Substitutions in an antibody Fv against a carboxymuconolactone decarboxylase-like protein

Target, a bacterial carboxymuconolactone decarboxylase-like domain-containing protein: MKKKSGLPFSYNRFQEEFPEIEKQYDQLARKCHASGPLNEKTRRLIKLGMAIGSNSEGAIKSHTRRALALGITPKEIRHAVLLGLTTIGFPKMVAALNWAHEALEEGPIKHQRGD

Starting Fv, heavy and light variable domains: VH: QVQLVQSGAEVKKPGSSVKVSCKASGGTFSKYAFSWVRQAPGQGLEWMGGINLILNEINYAQKFQGRVTITADESTSTAYMELSSLRSEDTAVYYCARGREGTGEDADLADLVLEIWGQGTTVTVSS VL: QSALTQPASVSASPGQSITISCTGTSSDVGKIYLVSWYQQHPGKAPKLLIFDTDDRPSGVSHRFSGSKSGNTASLTISGLQAEDEADYYCASRDSNIRLVFGTGTKVTVL

Folding the sequences together gives this model.
């Protein structure tokens, strides 16, 4: 069984244990992307903002790396984190900034196909 | 095996339009993004635009905005590119290319890498 | 419109190694994005050589390798052979979420 590169360890475990549910979740994600007028960049910045608001290390790193792969710049990513200062407060914004910086050092998520 | 087969060469007059087709075989057509790339004689590769069938999104290069129309017909597994108001500098080989399969949260990244290329279609614009 | 900058040409003798650079025109375009590399022989369609900066598709010789440092991606061809004589293009996304090709490099095997 191949482990997919670029996915969090917990997501790969989810896929292994609940493959049919993961398939439906995957299709739902496609529909969420496709069902409105927002462009690619706007959708990715909003998803990154939601991750920042949740203050989840895994979500922030994952969405930062996906934003990079789409072509969103480190300056734009840092700005999105900074906007959290007046919404989630200084301690949470700094935590998000540190995690975003770690993801920037790791680099964009790589496209991997399990063949 | 995966193939992209494009329509044949065309000779066009300035001011007219050309529509190039790209028929895909192999794989599920709607799980991919398709790009159009042209190459003028002796020149480099130039991205014109693309269609992401996973997300039903179309993007055009700024240079071609307003002159290029990209469409697809899922029932025939065929992508199309139409370039209007042709000029002599539009003389080029036009390629279609397919990205890697797009899945889940990464569907918007499906056009990052152009994995499979068509044979190219020569369009000559002359008076 | 711009591009990723590549040298116009590179030449070397069979058996030598060459490196082709690909540099973004702004720090945002080339700094940390994934880069792909394409080979094009005369009269043929381009062929994918490298994706995700340093990964090779099945069937591509291990003589081709990709890397990136800072704002510059590189394609290295080791053990140069006559059939490597071709044009080479890098590609990446820019800050406007567009696919951008490099200016192209003609490789000549002496």

Numbering runs sequentially along each chain and follows no antibody scheme. Antibody residues are marked heavy or light, and all others belong to the target. Every structure and effect described here is a prediction, with no binding measurement behind it.

The site spans several helices and the target's C-terminal tail. In the starting model, the acidic CDR-H3 faces a basic patch: heavy Glu105 pairs with Lys47, heavy Asp106 with Arg44 and Arg66, and heavy Asp108 with Arg44. Target Leu70 is surrounded by heavy Asp108, heavy Leu109, light Arg93 and light Ile97. CDR-H2 meets Arg30, His33 and Arg43, while CDR-L1 and CDR-L2 meet the tail at Pro108, Lys110 and His111. Each variant is made from and compared with the parent, the best design at that point.

1. Heavy Asp106Arg + light Ile97Pro. The modelled interaction gets weaker. The variant cannot be placed reliably on the target, so only the old contacts are known. Arginine puts a positive charge where aspartate pairs with Arg44 and Arg66, which probably turns attraction into repulsion. Proline may also distort CDR-L3 where isoleucine rests against Glu40, Lys41 and Leu70.

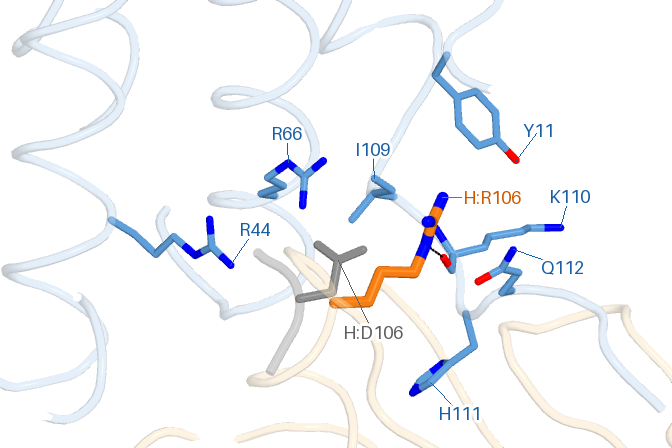
Heavy Asp106Arg with target Arg44, Arg66 and His111, the old side chain in gray, the new one in orange and target residues in blue. Here and below, any dashes link polar atoms that lie close in one sampled model; the text goes by what most predictions agree on, which may be fewer bonds.

2. Heavy Ile54Leu + heavy Leu109Gly. This pair weakens the modelled interaction. Leucine at heavy 54 keeps the contact with Arg30, but glycine at heavy 109 loses Ala69 and only grazes Leu70. The lost hydrophobic packing is the likelier cause, and new contacts from heavy Glu57 to Asn39 and Glu40 do not appear to make up for it.

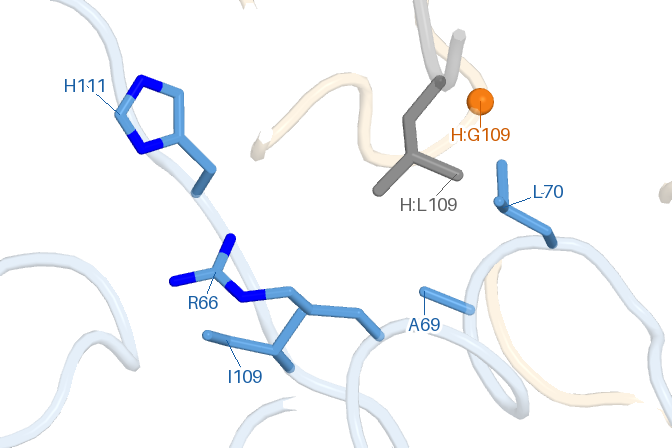
Heavy Leu109Gly with target Arg66, Ala69 and Leu70.

3. Heavy Asp106Asn + light Asp54Gly. The modelled interaction is weaker than the parent's, and the geometry of the complex is uncertain. Both substitutions remove a charge used in salt bridges, to Arg44 and Arg66 from the heavy chain and to Lys110 from the light. Asparagine keeps roughly the shape of aspartate, so lost charge is a plausible reason, though the two positions cannot be separated.

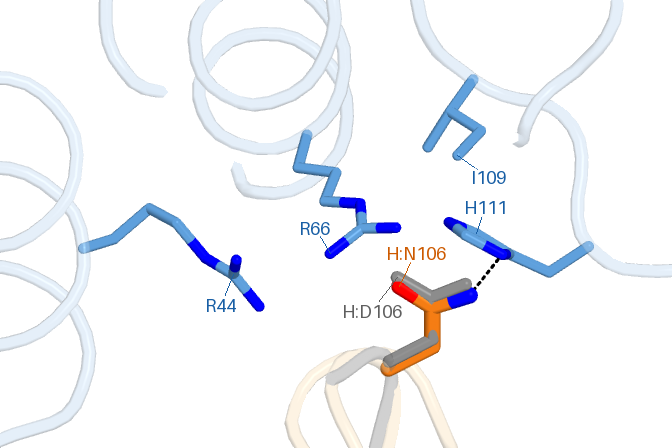
Heavy Asp106Asn with target Arg44 and Arg66.

4. Heavy Glu57Asp + light Ile97Arg. The result is a weaker modelled interaction, with no dependable structure to inspect. Aspartate is one carbon shorter than glutamate and may fall short of the salt bridge to Arg43. Arginine replaces a compact hydrophobic group beside Lys41 and Leu70 with a long, charged one that may pack less well.

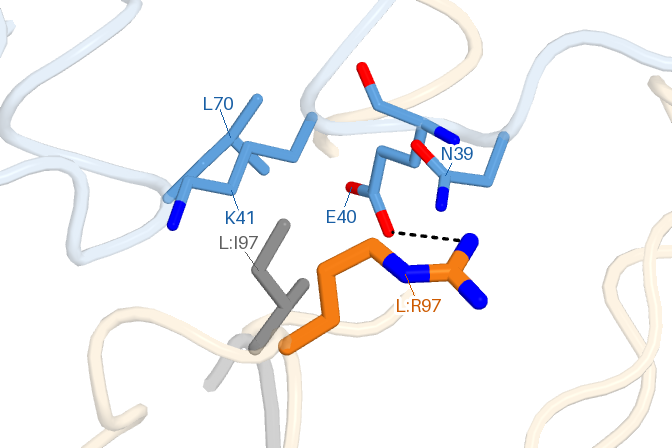
Light Ile97Arg with target Asn39, Glu40, Lys41 and Leu70.

5. Heavy Glu101Asp + light Ile97Gly. Here the modelled interaction weakens. Heavy 101, which has no steady contact in the parent, gains a salt bridge to Arg30. Glycine at light 97, however, gives up Lys41 and Leu70 and scarcely reaches Glu40. The packing lost seems to be worth more than the charge pair gained.

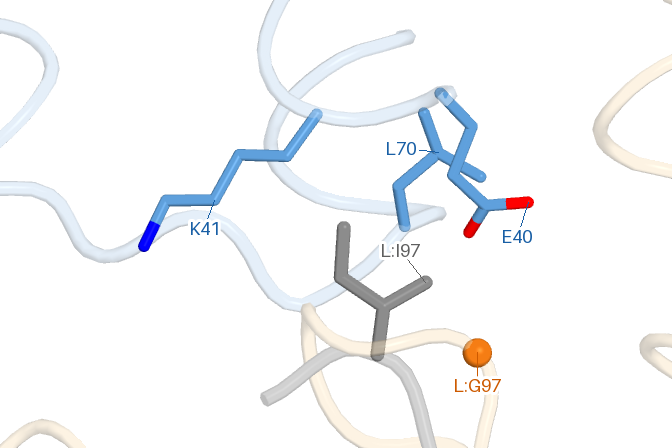
Light Ile97Gly with target Glu40, Lys41 and Leu70.

6. Heavy Leu109Asp + light Ile97Lys. The modelled interaction gets much weaker, and the new contacts cannot be assigned with confidence. In the parent, both side chains are aliphatic and lie against Leu70. Burying a charge costs it its surrounding water, so two charged groups probably suit this nonpolar surface poorly.

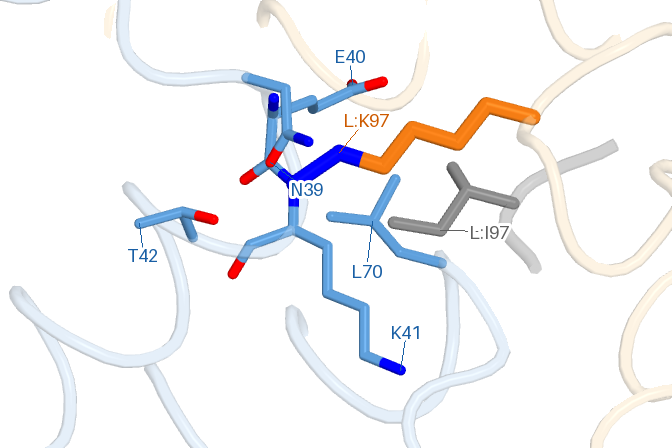
Light Ile97Lys with target Glu40, Lys41 and Leu70.

7. Light Tyr33Phe + light Arg93His. Together these make the modelled interaction weaker. Phenylalanine settles against Leu68, Gly71 and Pro74, where tyrosine only brushes Leu68 and Pro108. Histidine hydrogen-bonds to the Leu70 backbone but loses arginine's salt bridge to Glu40 and its packing against Leu70. Light Ile97 also loses Glu40. These losses may outweigh the gains, which include new heavy-chain contacts with Glu40.

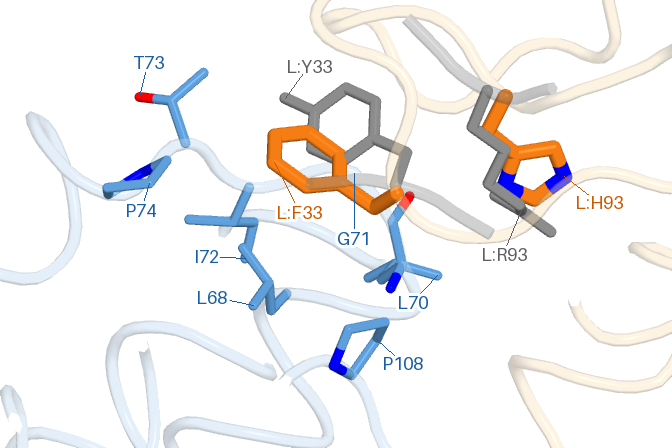
Light Tyr33Phe + light Arg93His with target Leu68, Leu70, Gly71 and Pro74.

8. Light Ile32Val + light Ile97Arg. The modelled interaction comes out weaker. Light 32 has no steady target contact before or after, which points to light 97 without proving it. Arginine there forms a salt bridge with Glu40 but leaves Lys41 and Leu70. As in variant 5, a new charge pair seems a poor exchange for that packing.

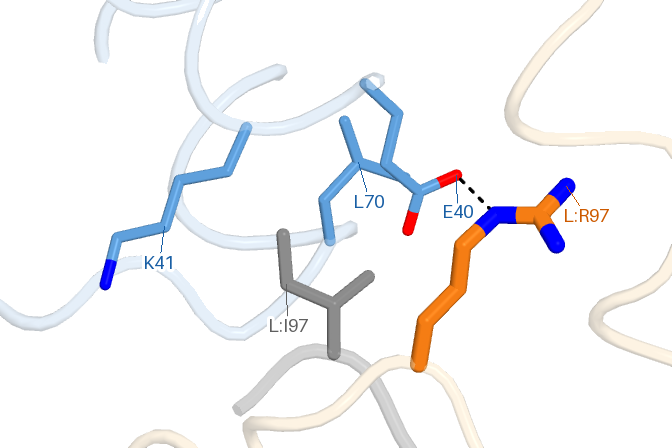
Light Ile97Arg with target Glu40, Lys41 and Leu70.

9. Heavy Leu112Phe + light Leu34Glu. The modelled interaction weakens sharply, and no reliable arrangement of the complex emerges. In the parent, light Leu34 lies against Pro108 and Lys110, and a carboxylate may be unwelcome beside the proline ring. Heavy Leu112 only just reaches Ala69, but a bulkier aromatic group could still disturb CDR-H3.

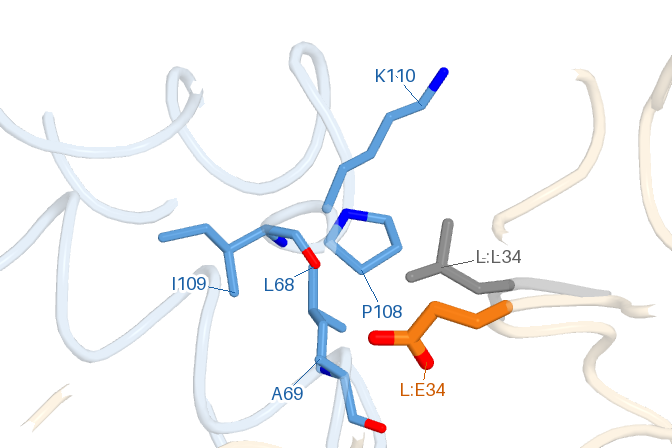
Light Leu34Glu, laid onto the parent's pose, with target Pro108, Ile109 and Lys110.

10. Heavy Gly102Glu + light Arg93Phe. A much weaker modelled interaction follows, with the variant's placement left in doubt. Heavy Gly102 hydrogen-bonds to Arg30 through its backbone, and a side chain could restrict the loop shape that allows this. Phenylalanine at light 93, like histidine before it, cannot be expected to replace arginine's salt bridge to Glu40.

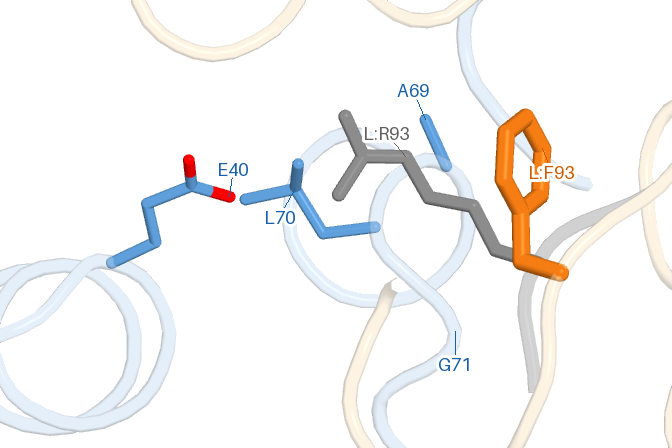
Light Arg93Phe with target Glu40, Ala69 and Leu70.

11. Heavy Gly102Asp + light Asp52Ser. The modelled interaction loses strength, and the structure is too uncertain to read contacts from. Replacing the glycine may again upset the backbone near Arg30. Serine might also lose the hold that light Asp52 has on Lys110 and His111, but this pair does not show whether that matters.

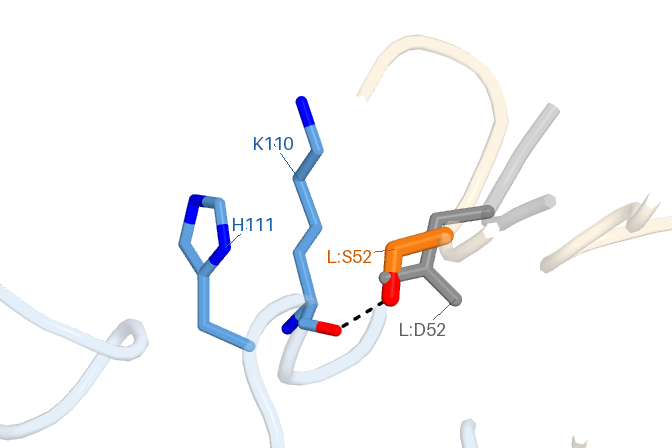
Light Asp52Ser with target Lys110 and His111.

12. Light Leu34Gln + light Asp52Gly. The modelled interaction is essentially unchanged, and the parent stays. Glutamine keeps Pro108 and exchanges the Lys110 contact for a hydrogen bond to the Ile109 backbone. Glycine loses His111 and hardly meets Lys110, which gains a salt bridge from light Asp55. The tail appears to accept alternative contacts that offset those lost.

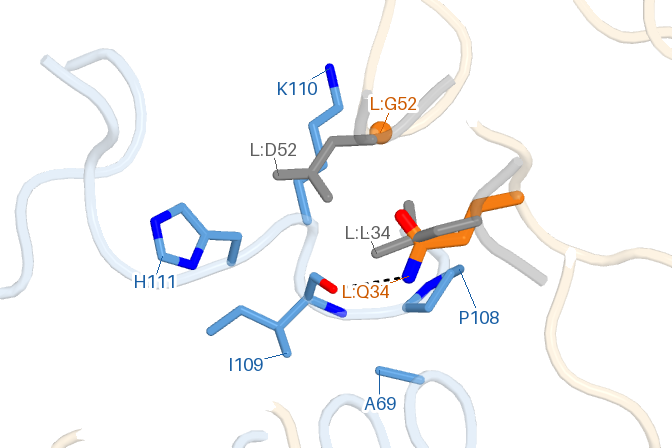
Light Leu34Gln + light Asp52Gly with target Pro108, Ile109, Lys110 and His111.

13. Heavy Arg100Leu + light Ile97Leu. This variant leaves the modelled interaction about level and is not carried forward. Leucine at heavy 100 contacts His111, as arginine does. Leucine at light 97 keeps Lys41 and Leu70, loses Glu40 and adds Gly71. Elsewhere, heavy Leu55 reaches Ala34 and light Leu34 reaches Ala69. Preserved packing may explain why the pair is tolerated.

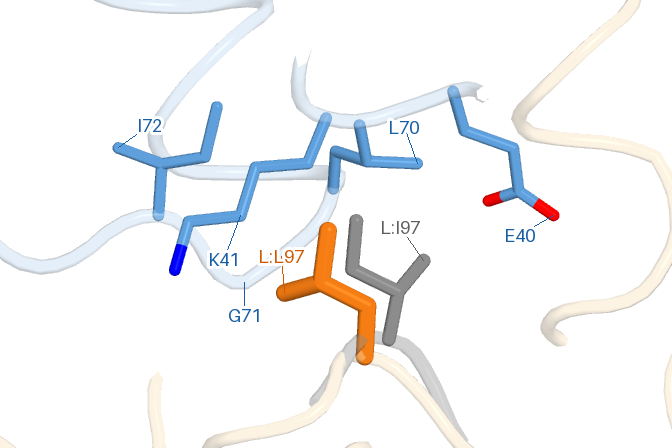
Light Ile97Leu with target Lys41, Leu70 and Gly71.

14. Heavy Leu55Ile + light Ile97Leu. The modelled interaction gets stronger, and this variant becomes the parent. Heavy Ile55 stays on His33, while light Leu97 keeps Glu40, Lys41 and Leu70 and extends to Gly71 and Ile72. Backbone hydrogen bonds appear from heavy Ser30 to Arg30, heavy Gly104 to His33 and heavy Glu105 to Lys47, the last replacing one to Arg44. Heavy Glu57 is no longer close to the like charge of Glu40, although heavy Leu109 loses Ala69. Since light Leu97 is also present in variant 13, the gain may reflect a small resettling of the interface by this combination.

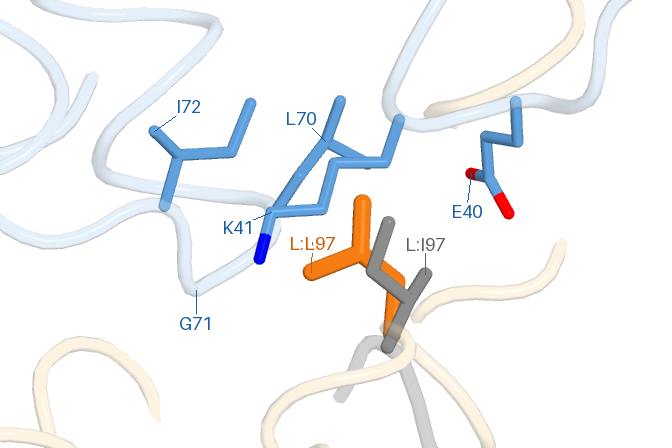
Light Ile97Leu with target Glu40, Lys41, Leu70, Gly71 and Ile72.

15. Heavy Thr103Asn + heavy Leu114Phe. The pair strengthens the modelled interaction, and both substitutions join the parent. Threonine at heavy 103 only skims Asp26, whereas asparagine lies against Leu7 near the target's N-terminus. Heavy 114 has no steady target contact as either residue. The Leu7 contact may help, but an indirect effect of phenylalanine on the shape of CDR-H3 is also possible.

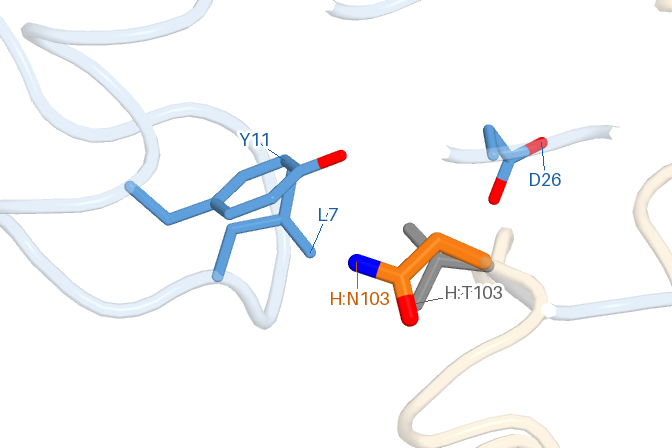
Heavy Thr103Asn with target Leu7, Tyr11 and Asp26.

16. Heavy Ile55Gln + light Asp54Trp. The modelled interaction becomes far weaker, so the parent is kept. The variant has no trustworthy position on the target. Glutamine puts a polar amide where isoleucine rests on His33, and tryptophan replaces a salt bridge to Lys110 with a large uncharged ring. Either or both could be responsible.

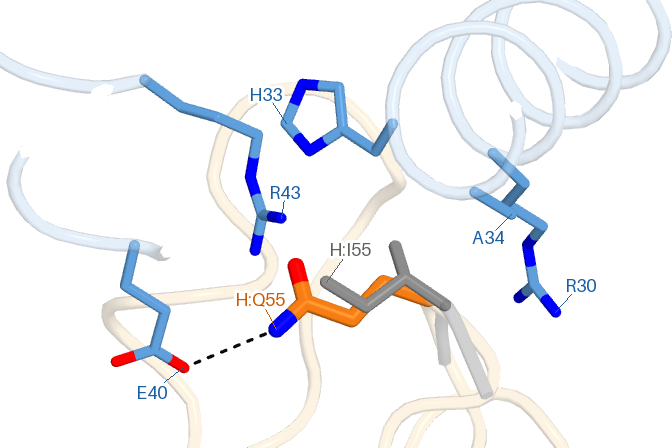
Heavy Ile55Gln with target Arg30, His33 and Ala34.

The best design overall is variant 15, which carries heavy Leu55Ile + heavy Thr103Asn + heavy Leu114Phe + light Ile97Leu. Its modelled interaction is much stronger than that of the starting Fv, and its interface is predicted with moderate confidence.

Final Fv: VH: QVQLVQSGAEVKKPGSSVKVSCKASGGTFSKYAFSWVRQAPGQGLEWMGGINLIINEINYAQKFQGRVTITADESTSTAYMELSSLRSEDTAVYYCARGREGNGEDADLADLVFEIWGQGTTVTVSS VL: QSALTQPASVSASPGQSITISCTGTSSDVGKIYLVSWYQQHPGKAPKLLIFDTDDRPSGVSHRFSGSKSGNTASLTISGLQAEDEADYYCASRDSNLRLVFGTGTKVTVL

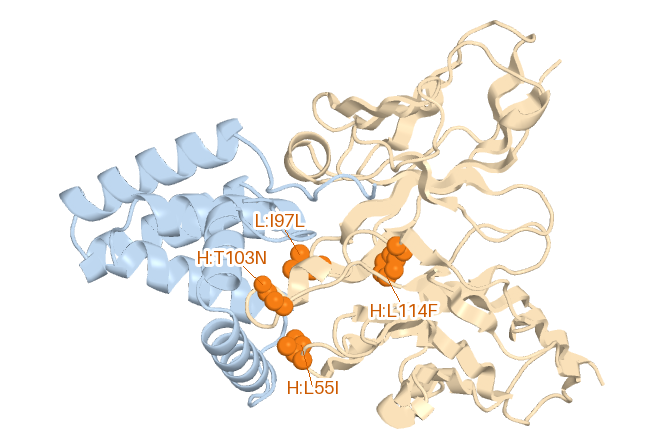
The whole final complex, with the target in pale blue, the Fv in pale orange and side chains that differ from the start as orange spheres.

Because every variant changes two residues, preferences at single positions are inferences. The predictions most consistently favor aliphatic side chains around target Leu70, with leucine at light 97 and heavy 109. Every variant with glycine or a charged residue at either position, or proline at light 97, is predicted to bind more weakly, even when it gains a salt bridge.

Around this patch, the predictions favor complementary charge. That means acids at heavy 105, 106 and 108 for the cluster of Lys47, Arg44 and Arg66, heavy Glu57 for Arg43, light Asp54 for Lys110, and light Arg93 for Glu40. They also favor heavy Ile55 against His33, in combination with light Leu97, and heavy Asn103 against Leu7, in combination with heavy Phe114.

Heavy 100, light 34 and light 52, which face the tail, tolerate some uncharged replacements. The predictions argue against placing an acid at light 34 or in place of heavy Gly102, removing the established salt bridges, and giving up packing on Leu70 for a new charge pair.